# Side-chain swaps in a minibinder against a GNAT acetyltransferase

The target was an acetyltransferase (GNAT) family protein from Paenibacillus.

Target sequence: MNRVLEQYENKYDYMYLFANESVLDFYPKFGFKPVEEHLFSMDYTAKKRSVPADIRKLDVTNTEDVRLLSTFASERRPVSQHFATAQTKGILMFYCLNVFSHDIYYLEKENVIVVYQKEGNTINLFDVISLNEIHMTDILHQITDEDTQEITFHFTPDPVENMMLKSTITNEGLFVKPHGEKLYPVHVKHPITSIA

Starting binder: SLRGLSIDELEEYALKLAIDYGIEDHGLKNPRLINKNRFSVDNLYIFIFEFEDDTDDDIYIIIVIFIFDPDPNSDDVDIQVWFFRRPN

Predicted starting complex, target first:
């Protein structure tokens, strides 16, 4: 579970009082804005595989695997500005090395890095790190097995493929503090690897 | 310049940034360091600090990240500070 913000008694009234008047006109010192967090999922029926999945688990204690991850983290957004890419890389590397250190996989044929955990019949997909266009159907085919019945996305997945996504609002509200002049978009789930 | 610091010196600098950030930006009252960890690859340095605070029983995690310009003659560095909170 990814949370940016605390648990308070009567937390919405408290936050409303702090954020009321100055946030909308200015992005000066601080701003707290409540954001509905949406968890995306889909029902999944795995196809039986005649050939073993071509997937390699990365070892965060192995220098070559860490360098591979570091390269993908730097280059995943080739059109991004250098500064923005550097900011995204830092926190992504933190999550991979310290939170998901046993959950990082390299898909050789697709040439992508995937961060996911299997929990019963559900695949929790936290990130897909690719230098190229992402083909989610192919990725899901590699990481699922015959027991898989559901994919939960911890980011907003691309709508390019014919996927029937469900969206649920979590009961524990998310409050964000915009850094600089940025505002949080509504009805999204940022990847856990990019959220403070 | 930060480029001239040893990793231990950079960690001490990072810890000061983390404490200041926790107090000034997140309202921590008396953060007490209970754990630290670090990692580096190439020009990326990550320092992870865990604190207790008088505010409550939660654990506060503050991450300080330095990304030095690849040009060794440049003093440019991107500094990021991230704040997390988890139940103890």

All structures and binding effects described here were predicted by a model, and none was measured in an experiment.

## The loop at position 82 and strand 2

The first mutant carried W82->F, at a binder loop position where tryptophan packed against target I91, I195 and A196. For this swap, the model expected binding to rise. The binder shifted, and F82 kept target I91 and A196 while giving up I195, which suggested that a smaller aromatic ring fitted this hydrophobic patch more easily. The mutant became the reference, the best design so far and the basis for the next swap.

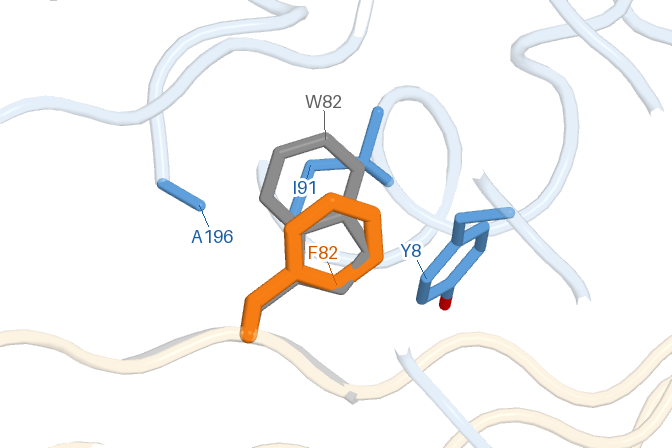
Binder W82->F beside target Y8, I91 and A196, with the old binder laid onto the new pose, the old side chain gray, the new one orange and target residues blue. These views use one predicted model apiece and draw its polar contacts as dashes; the discussion ignores those that don't recur across predictions.

On binder strand 2, L44->F replaced a leucine that rested on target M93. With this swap as its only change, the binder was predicted to fall far short of the reference. The model could not place it reliably, perhaps because the larger ring lacked room among the existing neighbors. The swap was not kept.

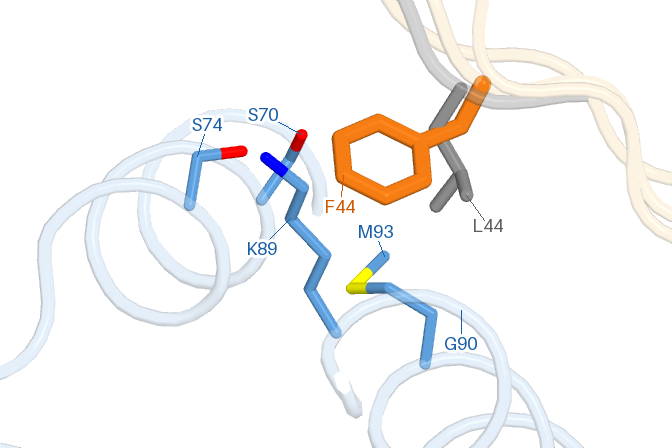
Binder L44->F with target S70, S74, K89, G90 and M93.

## Helix 1 and the face of the sheet

D25->N removed a negative charge from binder helix 1, where the aspartate grazed target N2. The predicted effect on binding was a probable wash. The pose shifted and binder N25 held no lasting contact, so the charge seemed to matter little. The reference kept D25.

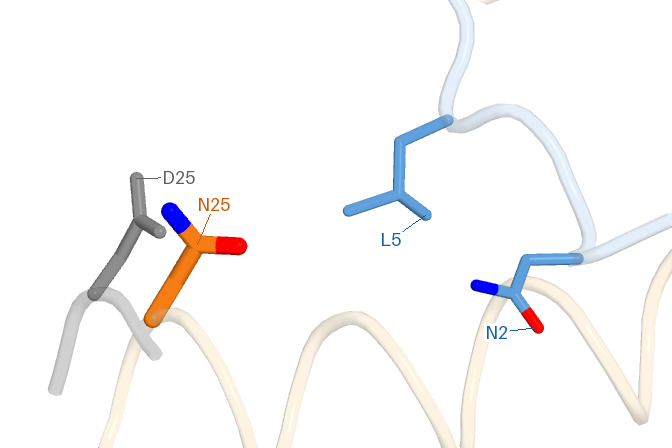
Binder D25->N with target N2 and L5.

The next mutant combined V41->I, Q80->F and F83->L. Binder V41, on strand 1, lay against target V66, R67 and S70. Binder Q80, on strand 4, only brushed target Y8, Q87, G90 and I91, while the loop residue F83 just reached target A196. The model entered this combination as a large regression from the reference. No dependable pose emerged, and all three swaps were dropped. Crowding at position 41 or lost polarity at 80 may have contributed, but their effects could not be separated.

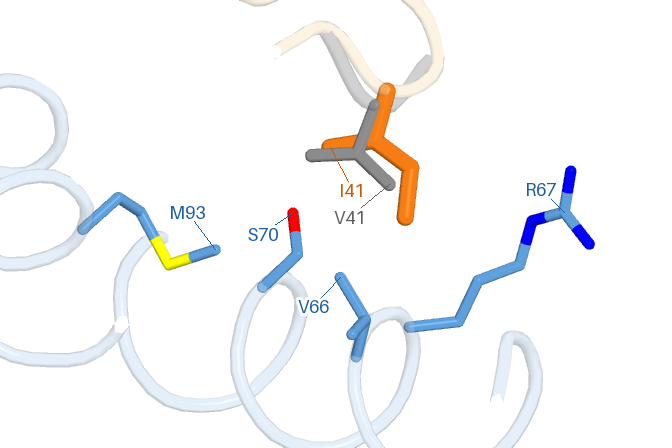
Binder V41->I with target V66, R67, S70 and M93, the mutant laid onto the earlier pose.

L17->F, I48->A and F82->Y also came together. Binder L17, in helix 1, had no consistent target contact, I48 on strand 2 leaned on target F94, and F82 met target I91 and A196. With these swaps, predicted binding came out far weaker than for the reference. The binder's placement was uncertain, and the set was discarded. Alanine removed hydrophobic surface and tyrosine brought a hydroxyl to a nonpolar patch, both plausible costs, though no single swap could be blamed.

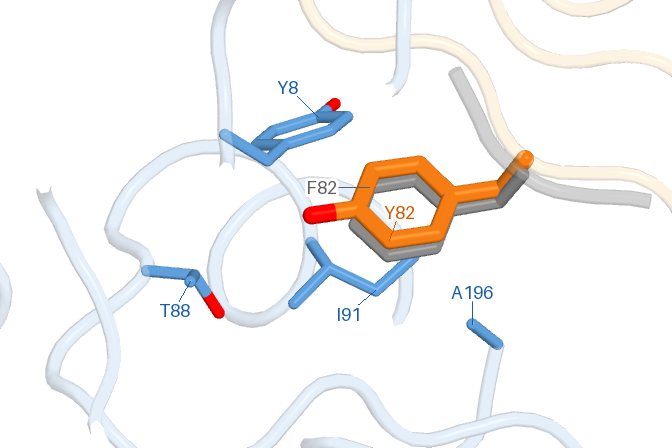
Binder F82->Y with target Y8, T88, I91 and A196.

I65->V shortened a side chain on binder strand 3 that sat over target G90. For this swap, the model expected binding to fall. It found no trustworthy pose, and the reference stood. Glycine has no side chain to meet a partner halfway, so losing a methyl group may have left a gap in this arrangement of the sheet.

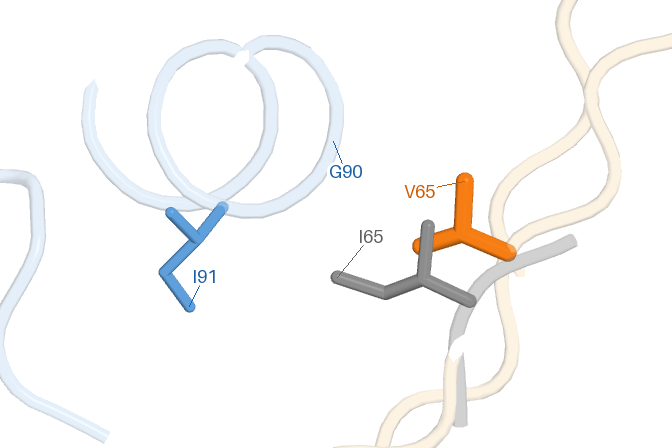
Binder I65->V with target G90 and I91.

Q80->E put a charge where the binder's glutamine skimmed target Y8, Q87, G90 and I91. With glutamate included, the binder was expected to track the reference closely. In a shifted pose, E80 packed against target V4 and T88 and formed a hydrogen bond to T88, while binder V41 lost target S70. The gains and losses may have cancelled, and Q80 was retained.

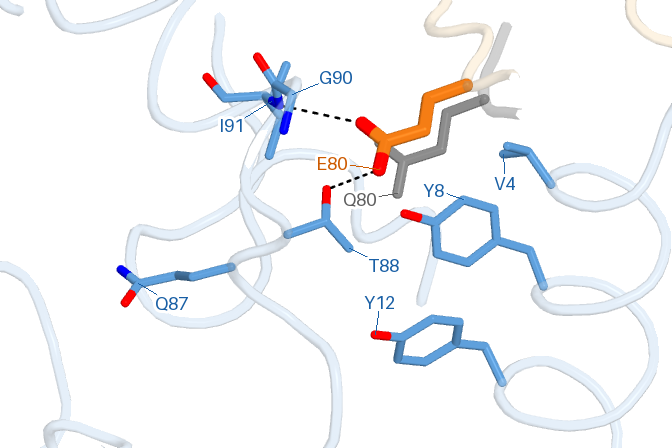
Binder Q80->E with target V4, Y8, Y12, Q87, T88, G90 and I91.

D25->T revisited the binder aspartate that lightly touched target N2. Against the target, it was modelled as a probable wash. The pose moved, and threonine, like asparagine, found no steady partner, as would fit a position on the fringe of the interface. The reference was unchanged.

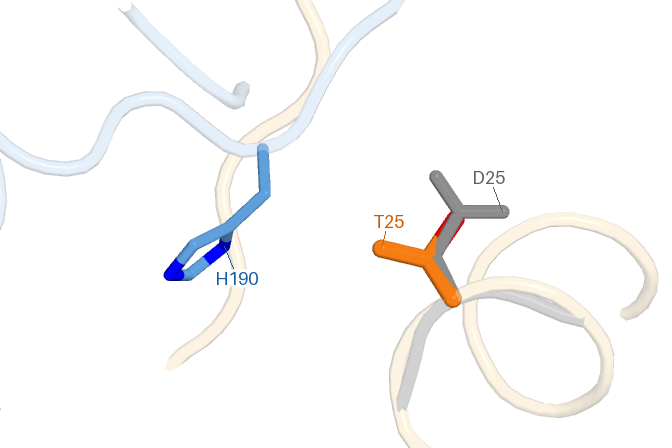
Binder D25->T with target H190, the old binder laid onto the new pose.

F82->L removed the binder ring that lay on target I91 and A196. This mutant registered as a predicted regression from the reference. It had no reliable pose, and F82 stayed. Since both tryptophan and leucine fared worse than phenylalanine, the site seemed to prefer a flat ring of moderate size.

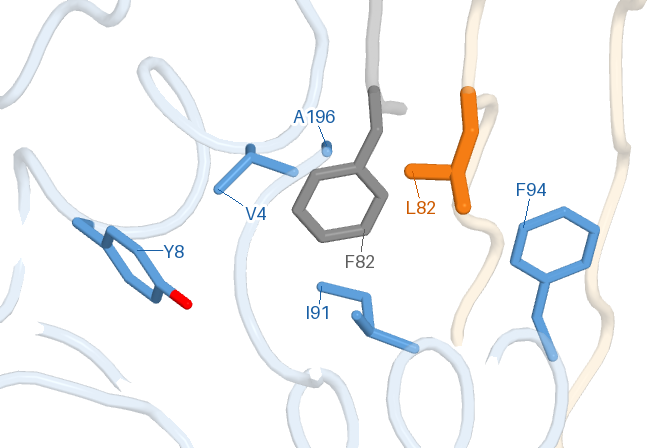
Binder F82->L with target V4, Y8, I91, F94 and A196.

## The strands along the target helix from K89 to N98

L44->F, I46->L and I65->V were made together. On binder strand 2, L44 touched target M93 and I46 touched target M93 and F94, while I65 on strand 3 covered target G90. With all three, modelled binding came out stronger than for the reference, and this mutant took its place.

The binder resettled with F44 across target K89, G90 and M93, L46 on target F94, and V65 on target G90. Binder D42 gained packing against target R67 and binder I67 against target K89, while binder V41 lost target S70. L44->F and I65->V had each been harmful alone, so their effects depended on context. Reshaping positions 46 and 65 may have made room for the ring, although I46->L was never tested separately.

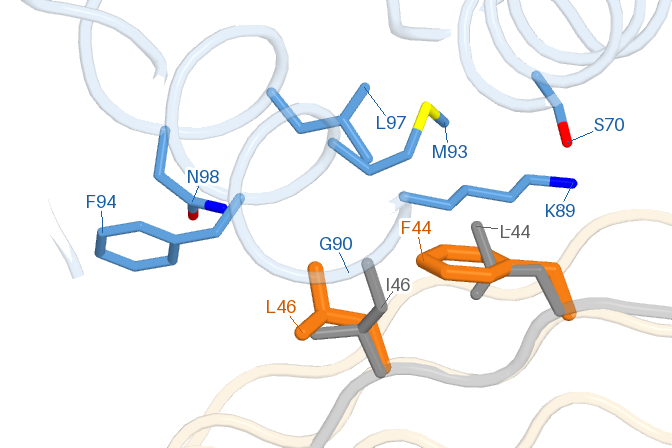
Binder L44->F and I46->L with target S70, K89, G90, M93, F94, L97 and N98, the old binder laid onto the new pose.

Q80->L replaced the binder glutamine, now in glancing contact with target T88 and G90. For this swap, the model expected binding to fall steeply. No convincing pose was found, and the swap was set aside. Glutamate had been tolerated here, whereas phenylalanine had been part of a much poorer mutant, so the position probably suited a polar side chain.

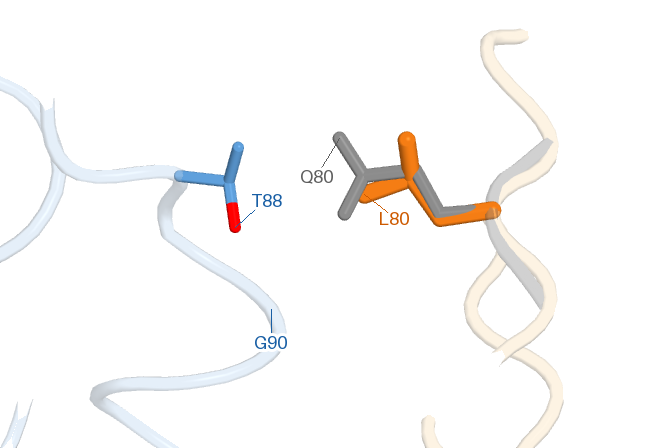
Binder Q80->L with target T88 and G90, the mutant laid onto the earlier pose.

L46->W enlarged a binder side chain that pressed on target F94. As long as it carried this tryptophan, the binder was predicted to underperform the reference by a wide margin. The model could not settle on a pose, possibly because the indole was too bulky for a site that had held isoleucine and leucine. The reference kept L46.

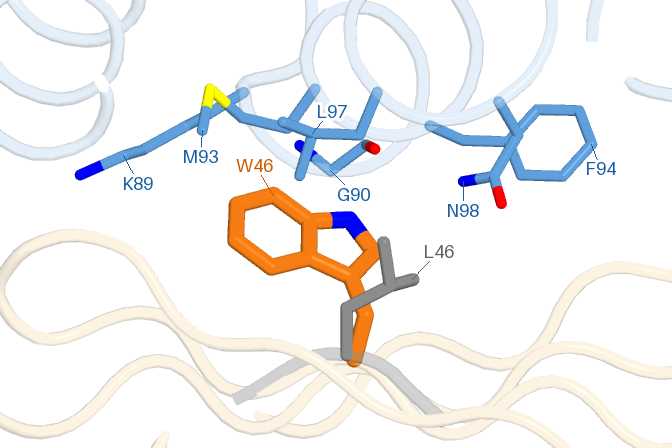
Binder L46->W with target K89, G90, M93, F94, L97 and N98, the mutant laid onto the earlier pose.

## Strands 1 and 3 near target F94 and N98

N37->K changed a residue on binder strand 1 that just reached target N98. The computed verdict on binding was a probable improvement, and the mutant became the reference. Binder K37 made only light contact with target L97 and N98, but the pose shifted and binder Y21 came to rest on target R3. Lysine's longer reach may have helped, though these contacts did not clearly explain the gain.

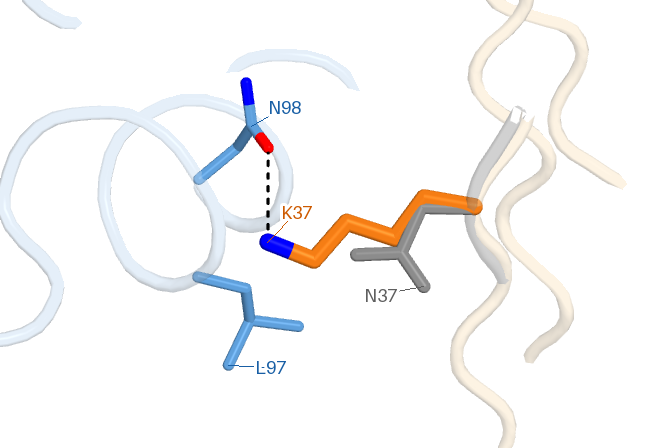
Binder N37->K with target L97 and N98, the old binder laid onto the new pose.

I63->P placed proline in binder strand 3, where isoleucine packed against target F94. The model entered it as an improvement on the reference, and it was carried forward. Binder P63 still met target F94, and in the shifted pose binder F82 gained target G90 while binder Y21 lost target R3. Proline often disrupts strands because it lacks a backbone NH, but here its compact ring may have let the sheet sit closer to the target helix.

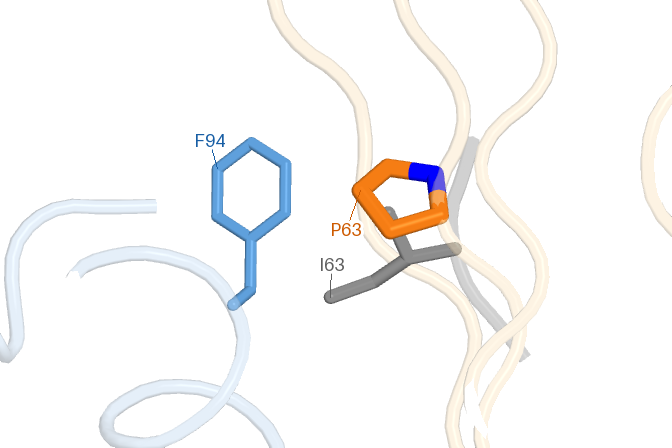
Binder I63->P with target F94.

Y60->N, also on binder strand 3, replaced a tyrosine with no persistent target contact. With this swap, predicted binding came out weaker than for the reference. Binder N60 also stayed clear of the target, yet the pose changed. Binder I61 and P63 lost target F94, which binder V64 picked up. Binder F44 traded target K89 for L97, and binder F66 gained target K89. The tyrosine may have helped position the strand from within the binder, and it was retained.

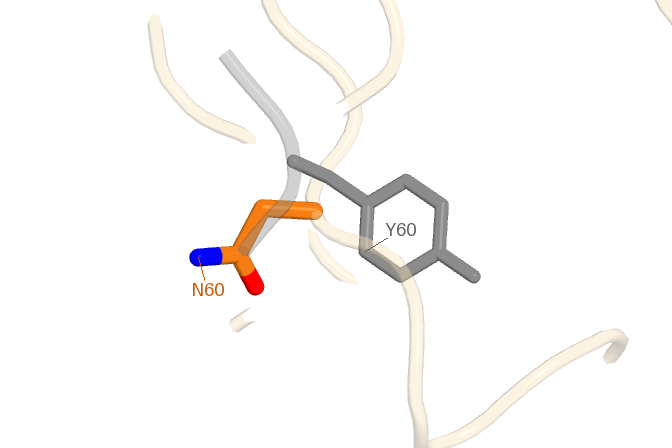
Binder Y60->N, with no target residue near enough to be drawn.

P63->W exchanged the binder proline lying on target F94 for tryptophan. For this swap, the model expected binding to fall sharply. It gave no reliable pose, and the swap was dropped. The order of proline, then isoleucine, then tryptophan suggested that space here was limited.

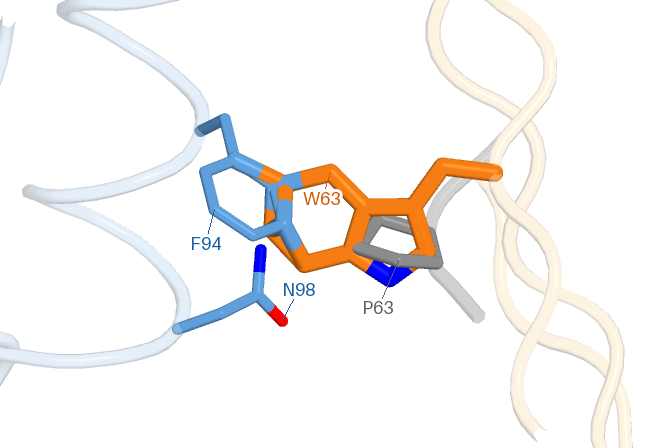
Binder P63->W with target F94 and N98.

## The whole interface

The best design overall carried N37->K, L44->F, I46->L, I63->P, I65->V and W82->F. It was predicted to bind far better than the start, with a confidently modelled interface.

Final binder: SLRGLSIDELEEYALKLAIDYGIEDHGLKNPRLINKKRFSVDNFYLFIFEFEDDTDDDIYIIPVVFIFDPDPNSDDVDIQVFFFRRPN

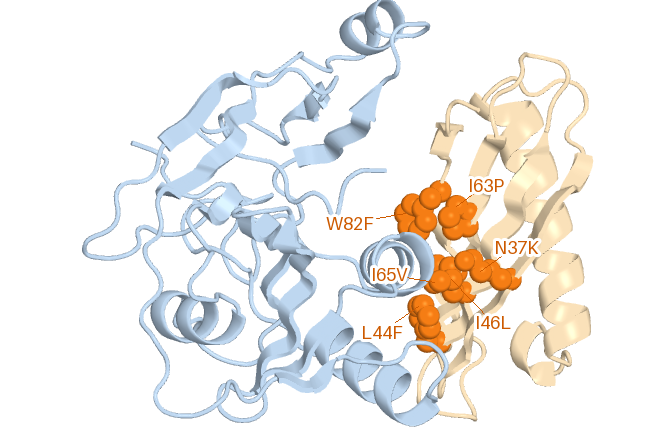
The final complex, with the target pale blue, the binder pale orange and the side chains that differ from the start as orange spheres.

The predictions favored a hydrophobic sheet laid along the target helix from K89 to N98. Target F94 was its center, contacted by binder L46, I48, I61, P63 and F84, with F84 also reaching target Y95 and A196. Compact side chains suited binder positions 46 and 63, and phenylalanine suited position 82, over target G90 and I91. Binder F44, on target K89 and M93, and V65, on target G90, were favored only as a set with L46.

Around this center, binder F39 packed against target L97, V41 against target V66 and R67, and I67 against target K89. Binder D42 formed a salt bridge with target R67, and in the final model binder K37 formed a hydrogen bond to target N98. The predictions also favored keeping binder position 80 polar and retaining Y60, while position 25 tolerated other small polar residues. They argued against tryptophan at 46 or 63, leucine at 80 or 82, and making L44->F or I65->V alone.